User: What is the target, and where does the binder sit?

Advisor: It is a Cu-Zn superoxide dismutase from Rhabditida. The binder, a 71-residue minibinder, pairs its second strand with a target strand and reaches neighbouring strands and loops.

User: Here is the target: MIFFGTVALLLISSFDAVESQRAVAVLRGNGGLNGTVWFLPSQQGGRITVKADIRGLRPNARHGFHIHQLGDLTNGCTSAGPHYNPAGNTHGGPSDTVRHVGDLGNIQANSLGVARFWLRDNLVMTGGMQSIIGRAVVLHANVDDLGRGTGAQREESLRTGNAGARIACGVIGIAS

And the starting binder: MYRIYVVINSKGEVFNLLLPKNQPELSEEDLLDIIADILGISPDSFKVKVKKSDKEVTVYIEANDGKEIEV

Modelled complex:
Amino acid sequence: MIFFGTVALLLISSFDAVESQRAVAVLRGNGGLNGTVWFLPSQQGGRITVKADIRGLRPNARHGFHIHQLGDLTNGCTSAGPHYNPAGNTHGGPSDTVRHVGDLGNIQANSLGVARFWLRDNLVMTGGMQSIIGRAVVLHANVDDLGRGTGAQREESLRTGNAGARIACGVIGIAS
Amino acid sequence: MYRIYVVINSKGEVFNLLLPKNQPELSEEDLLDIIADILGISPDSFKVKVKKSDKEVTVYIEANDGKEIEV
Repeated sequence: MIFFGTVALLLISSFDAVESQRAVAVLRGNGGLNGTVWFLPSQQGGRITVKADIRGLRPNARHGFHIHQLGDLTNGCTSAGPHYNPAGNTHGGPSDTVRHVGDLGNIQANSLGVARFWLRDNLVMTGGMQSIIGRAVVLHANVDDLGRGTGAQREESLRTGNAGARIACGVIGIAS
Repeated sequence: MYRIYVVINSKGEVFNLLLPKNQPELSEEDLLDIIADILGISPDSFKVKVKKSDKEVTVYIEANDGKEIEV
């Protein structure tokens, strides 16, 4: 009786271990723009830590920072497709209930053109049906308006946040 | 939207911790636990000191053994 209960617990633990995969994207862009973006399972459970070190940015600039659907870089960052959006929502920011899974908001370069940061996110996962592994990180030229664009900018705001050109990207792969 | 904590180690290296703004501001104890989890180190191995201003929240971290905390 106790022996069978122990076996059941071990099987449950094995399924939980699948959620612990680490992942990384190596970003490449023009003009010395480069970086790494790590996706690290939280030991506190549930949420993922995104750890990034991105260099070669314009000093003090802000940039849209997103996960795109495809790890297809055969036509530079353009072939990565749209924001990763398995739920079919409109574009938003990372704190919005209605957002793309890939909607990680904006990052900020310091006066040396470096963005070093950690963020926590509730929707991004490295396991299960909505895993981001094999997809792409894309950094954009402009500030993401987080779906708050108005007037002539409204339609594009709800798709991309008006973040503009894709200036760096990298495929998200399994890491050790 | 993120709440931004500016984290500074004993070497003066600076990085930003971005947390969802739709949650309450974190205590020093909460910040210590979250930073420990992110860095993969024991929460008992270092201390935090929080300094708030109108513009930002700065979090100084220092290892109890005086060694550098790598980020």

What holds them together?

Advisor: Binder N16 and L18 make backbone hydrogen bonds along the target strand carrying W118 and R120. Binder F15, L17, I38 and L39 gather around target W118, and binder D37 forms a salt bridge with target R120. All structures and outcomes here come from computation, not measurement. Each binder mutant is built on and compared with the template, the best design so far.

User: Tighter or looser binding after N22Q+I34R?

Advisor: Much looser, by prediction. In the template, loop residue N22 rests on target S95, and helix residue I34 grazes target Q44 and R120. The mutant has no reliable pose. Arginine might repel target R120, but the two effects can't be separated.

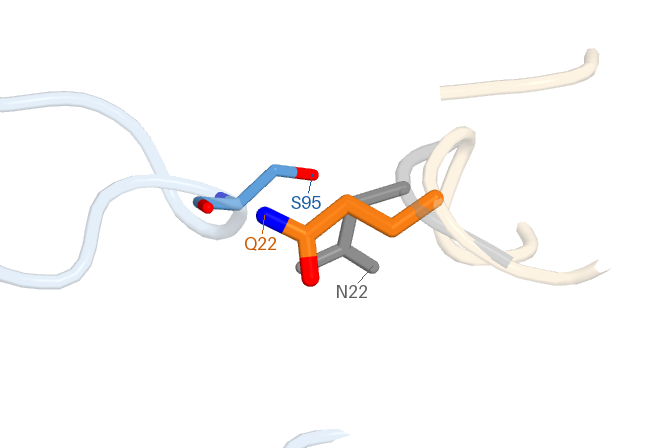
N22Q overlaid on the template's pose near target S95, with the old side chain gray, the new one orange and the target blue. Each close-up shows one of several predicted models, with close polar atoms joined by dashes; only those that persist from model to model count as bonds in the text.

User: What verdict would you give Q23M+I38R?

Advisor: Unfavourable; predicted binding falls sharply. Binder Q23, in a loop, only brushes target R47, whereas helix residue I38 lies against target W118. No dependable pose emerges, perhaps because a charge replaces that hydrophobic contact.

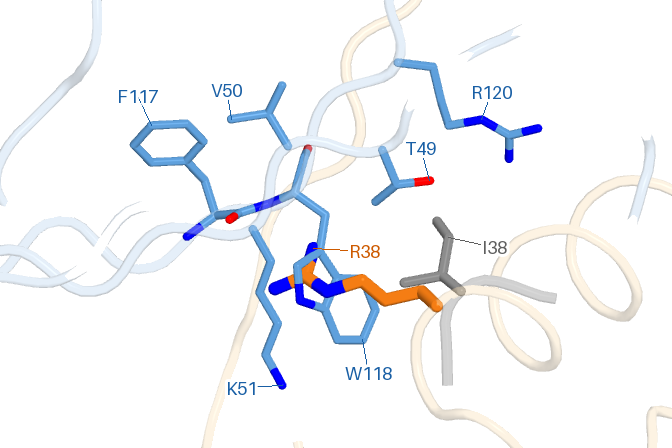
I38R overlaid on the template's pose, with target T49, W118 and R120.

User: Up, down, or flat: binding after N16D+P20I?

Advisor: Far down, as modelled. On the binder's second strand, N16 pairs with the backbone of target W118, and P20 skims target S95 and R120. The mutant can't be placed confidently, and the old contacts don't reveal why.

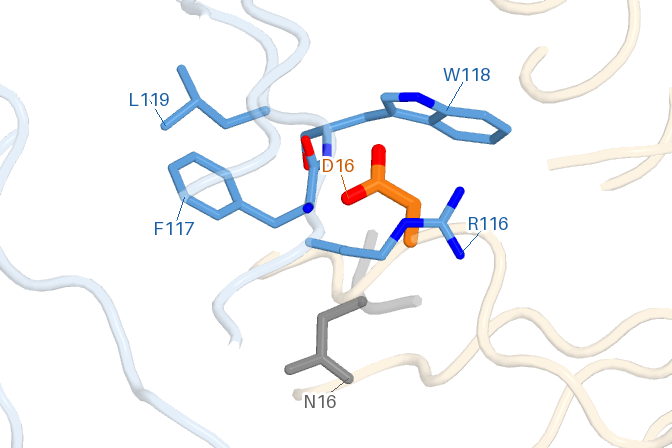
N16D overlaid on the template's pose, beside target R116 through L119.

User: Is binding tighter or looser with L18G?

Advisor: Predicted to be far looser. Binder L18 nestles against target F117 and L119 while its backbone bonds to target W118 and R120. Glycine leaves no trustworthy pose, probably because it removes the packing and makes the strand more flexible.

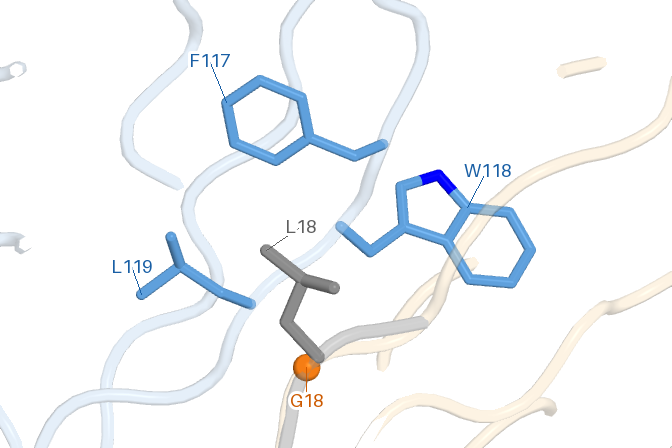
L18G beside target F117, W118 and L119.

User: Your verdict on L17A+L39A?

Advisor: Strongly unfavourable for computed binding. Binder L17, on the strand, and L39, on the helix, both touch target W118. With alanines the pose is uncertain, plausibly because together they cover too little of its ring.

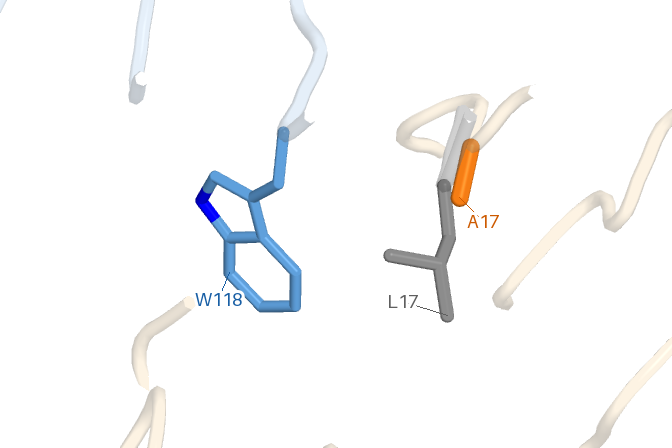
L17A overlaid on the template's pose, with target W118.

User: Up, down, or flat after Y2K+N16H?

Advisor: Predicted binding is far down. Binder Y2, on the first strand, contacts target P94, L104 and L119 and hydrogen-bonds to the L104 backbone, while binder N16 pairs the strands. No convincing pose remains. Lysine may suit that nonpolar patch poorly, though either mutation could be responsible.

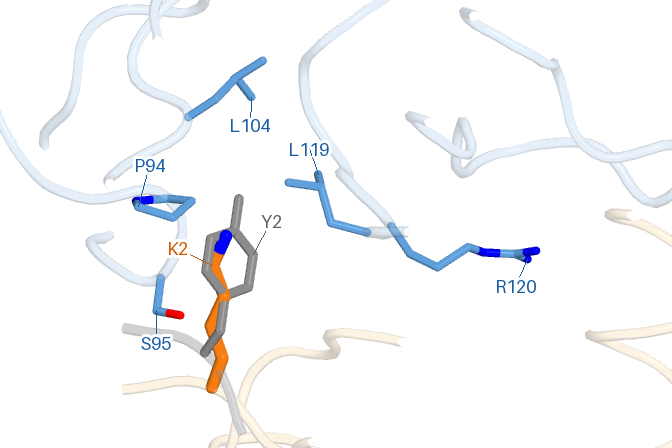
Y2K among target P94, L104 and L119.

User: Tighter or looser with M1K+N16I?

Advisor: Much looser is the prediction. Binder M1, at the chain's tip, bonds to target S95, and binder N16 to target W118. Both use backbone atoms, so these contacts don't explain why the mutant lacks a reliable pose.

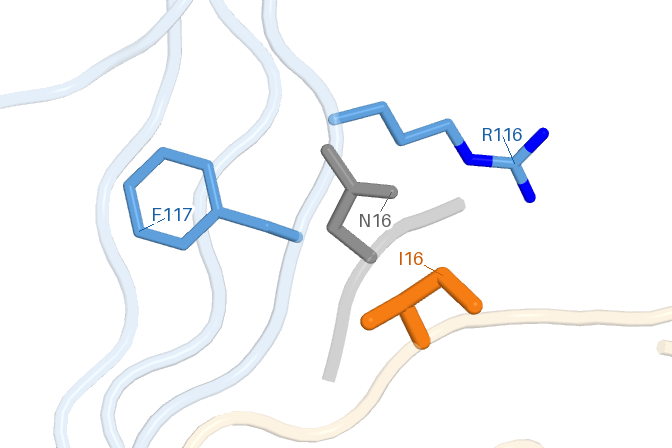
N16I beside target R116 and F117.

User: How would you judge F15W?

Advisor: Very favourable; predicted binding rises greatly. On the binder's second strand, phenylalanine touches target R116 and W118. Tryptophan keeps both and adds target K51, A52 and F117, suggesting the larger ring fills spare room. Binder V7 and I38 also gain contacts, while V71 loses a hydrogen bond. This mutant becomes the template.

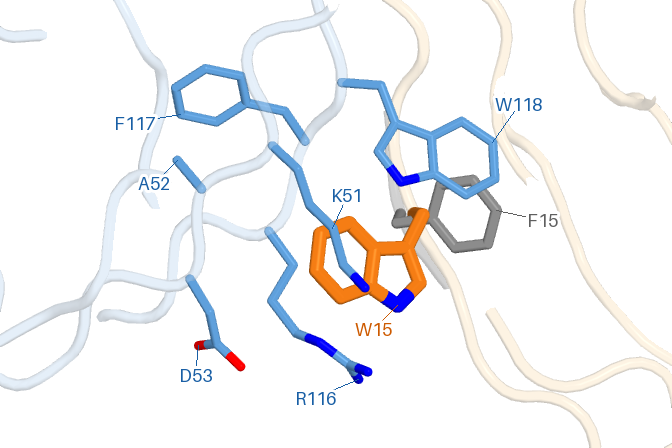
F15W among target K51, A52, R116, F117 and W118.

User: Does binding go up, down, or stay flat with N22S?

Advisor: Flat, by prediction. In this template, binder N22 also hydrogen-bonds to the backbone of target S95. Serine keeps the packing without that bond, which therefore seems dispensable. The template stays.

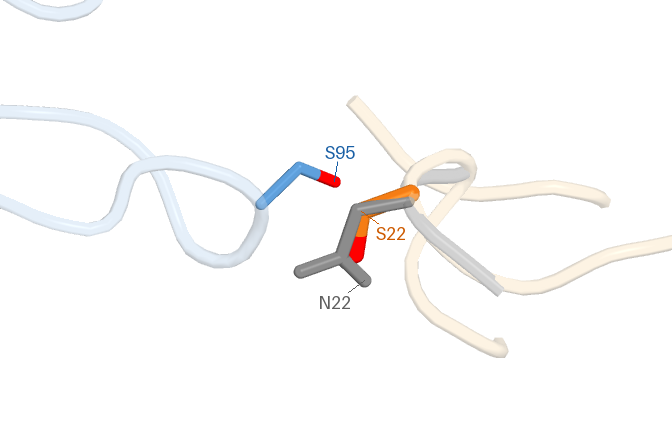
N22S next to target S95.

User: Tighter or looser after L17N?

Advisor: Far looser, as computed. Like leucine, asparagine touches target W118, and it adds a hydrogen bond there, but the binder adopts a different pose. A polar amide may be awkward in the original hydrophobic cluster.

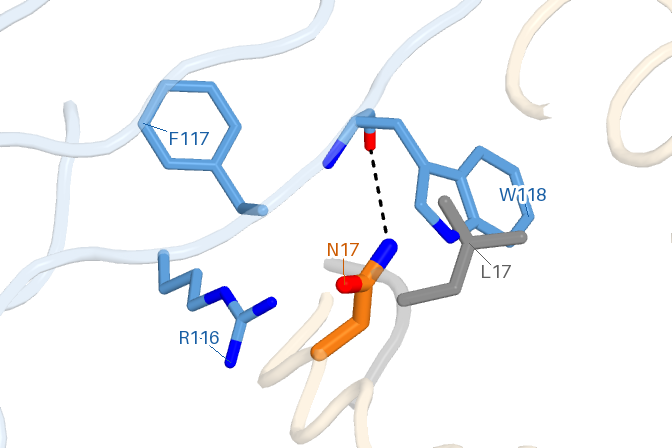
L17N with target R116, F117 and W118, the old binder laid onto the new pose.

User: What is the verdict on L18W?

Advisor: Neutral; expected binding is flat. Tryptophan preserves the strand pairing and the packing against target F117 and L119. Binder Y2 loses target P94 and L104, while binder M1 and V6 gain contacts, possibly in compensation. The template keeps leucine.

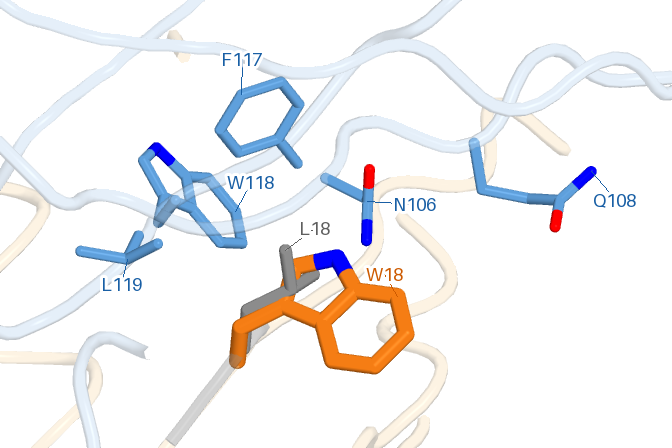
L18W near target N106, F117 and L119.

User: Up, down, or flat for L17G?

Advisor: Modelled binding is flat, so the template is unchanged. Glycine hardly reaches target W118, but binder Y5 and L26 now meet that ring, alongside other shifts. Such repacking may make up for the missing leucine.

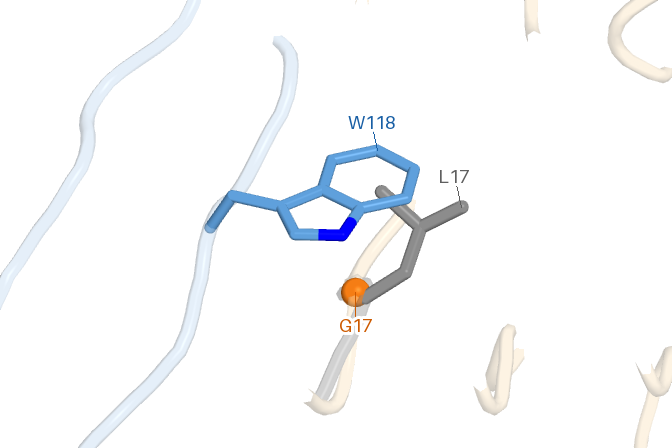
L17G beside target W118.

User: Tighter or looser after L18M+V57T?

Advisor: Predicted tighter, and both mutations enter the template. Methionine keeps leucine's backbone bonds and its contacts with target F117 and L119. Binder position 57, on the fourth strand, has no consistent target contact before or after. Flexible methionine might fit more comfortably, but the contacts show no gain, and neither mutation is tested alone.

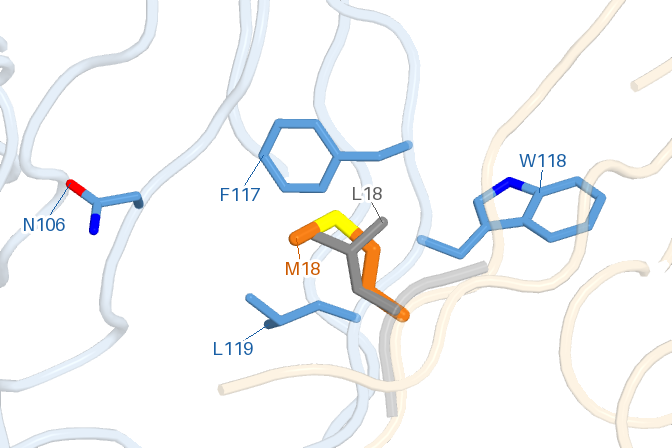
L18M near target N106, F117 and L119.

User: What verdict does V7F+D37Y get?

Advisor: Unfavourable; computed binding goes down. Binder position 7, on the first strand, touches target W118 either way. On the helix, tyrosine trades aspartate's salt bridge to target R120 and hydrogen bond to target S42 for contacts around target P41 and Q43. Binder W15 also loses target K51, A52 and F117. Either loss could matter.

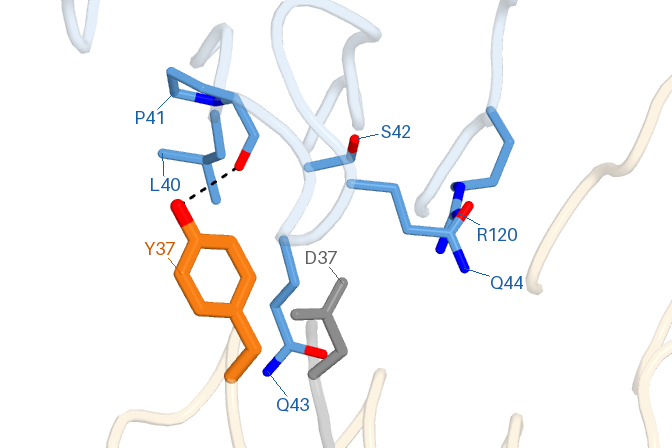
D37Y with target P41 through Q44 and R120.

User: Up, down, or flat with L17F+N22L?

Advisor: Predicted binding is far down. Phenylalanine retains target W118 and adds R120, while leucine touches target S95 without the hydrogen bond. Since N22S sheds that bond harmlessly, crowding at binder position 17 is a possible cause, though not an isolated one.

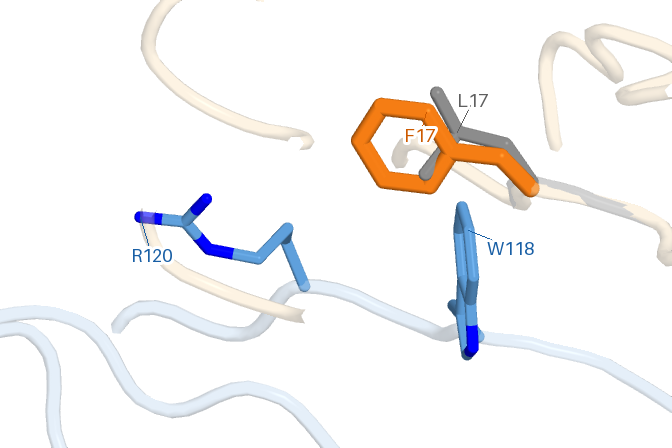
L17F beside target W118 and R120.

User: Tighter or looser for K21S+I34F?

Advisor: Looser, in the prediction. Binder loop position 21 loses its backbone hydrogen bond to target S95. Phenylalanine presses on target R120, which isoleucine only grazes, and binder L19 loses its contact there. The ring may simply displace a neighbour.

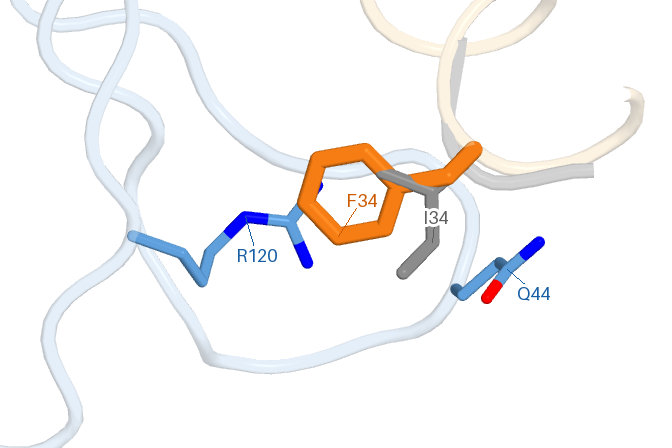
I34F near target Q44 and R120.

User: And your verdict on W15R?

Advisor: Favourable; predicted binding goes up, making this the template. Arginine keeps tryptophan's packing against target K51, R116, F117 and W118, hydrogen-bonds to the backbones of target A52 and F117, and forms a salt bridge with target D53. Those gains apparently outweigh the nearby positive charges of target K51 and R116.

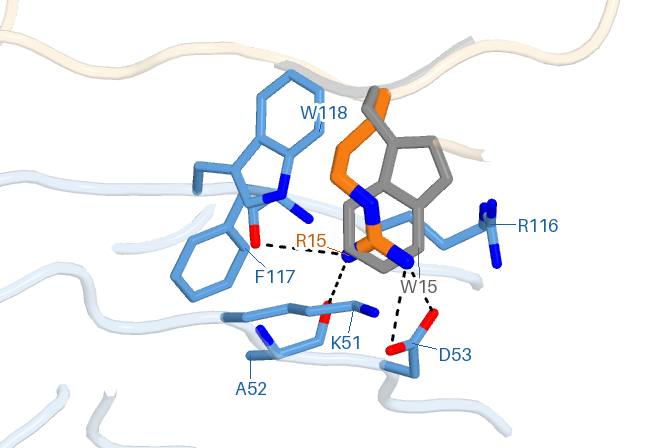
W15R among target K51, A52, D53 and R116 through W118.

User: Which design comes out best overall?

Advisor: The one carrying F15R+L18M+V57T relative to the start. It has a confidently modelled interface and far better predicted binding.

Its sequence is: MYRIYVVINSKGEVRNLMLPKNQPELSEEDLLDIIADILGISPDSFKVKVKKSDKETTVYIEANDGKEIEV

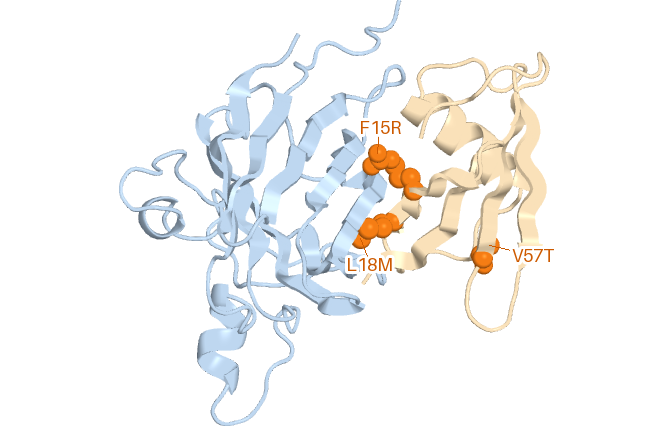
The whole final complex, target pale blue and binder pale orange, with side chains that differ from the start as orange spheres.

User: So what does this target want from a binder?

Advisor: The predictions favour a strand whose positions 16 and 18 pair with the backbone of target R116, W118 and R120. At binder position 15, tryptophan beats phenylalanine, and arginine, which combines packing with a charge reaching target D53, does better still. Binder position 18 wants a sizeable hydrophobic side chain against target F117 and L119: leucine, tryptophan or methionine, but not glycine.

The favoured design also surrounds target W118 with nonpolar binder residues V7, L17, I38 and L39, sets binder Y2 against target P94 and L104, and pairs binder D37 with target R120. Binder position 17 tolerates glycine, but the predictions argue against asparagine there. They also caution against phenylalanine at 17, tyrosine at 37, replacing N16, and positive charges at 2, 34 or 38, although that evidence comes only from paired mutations.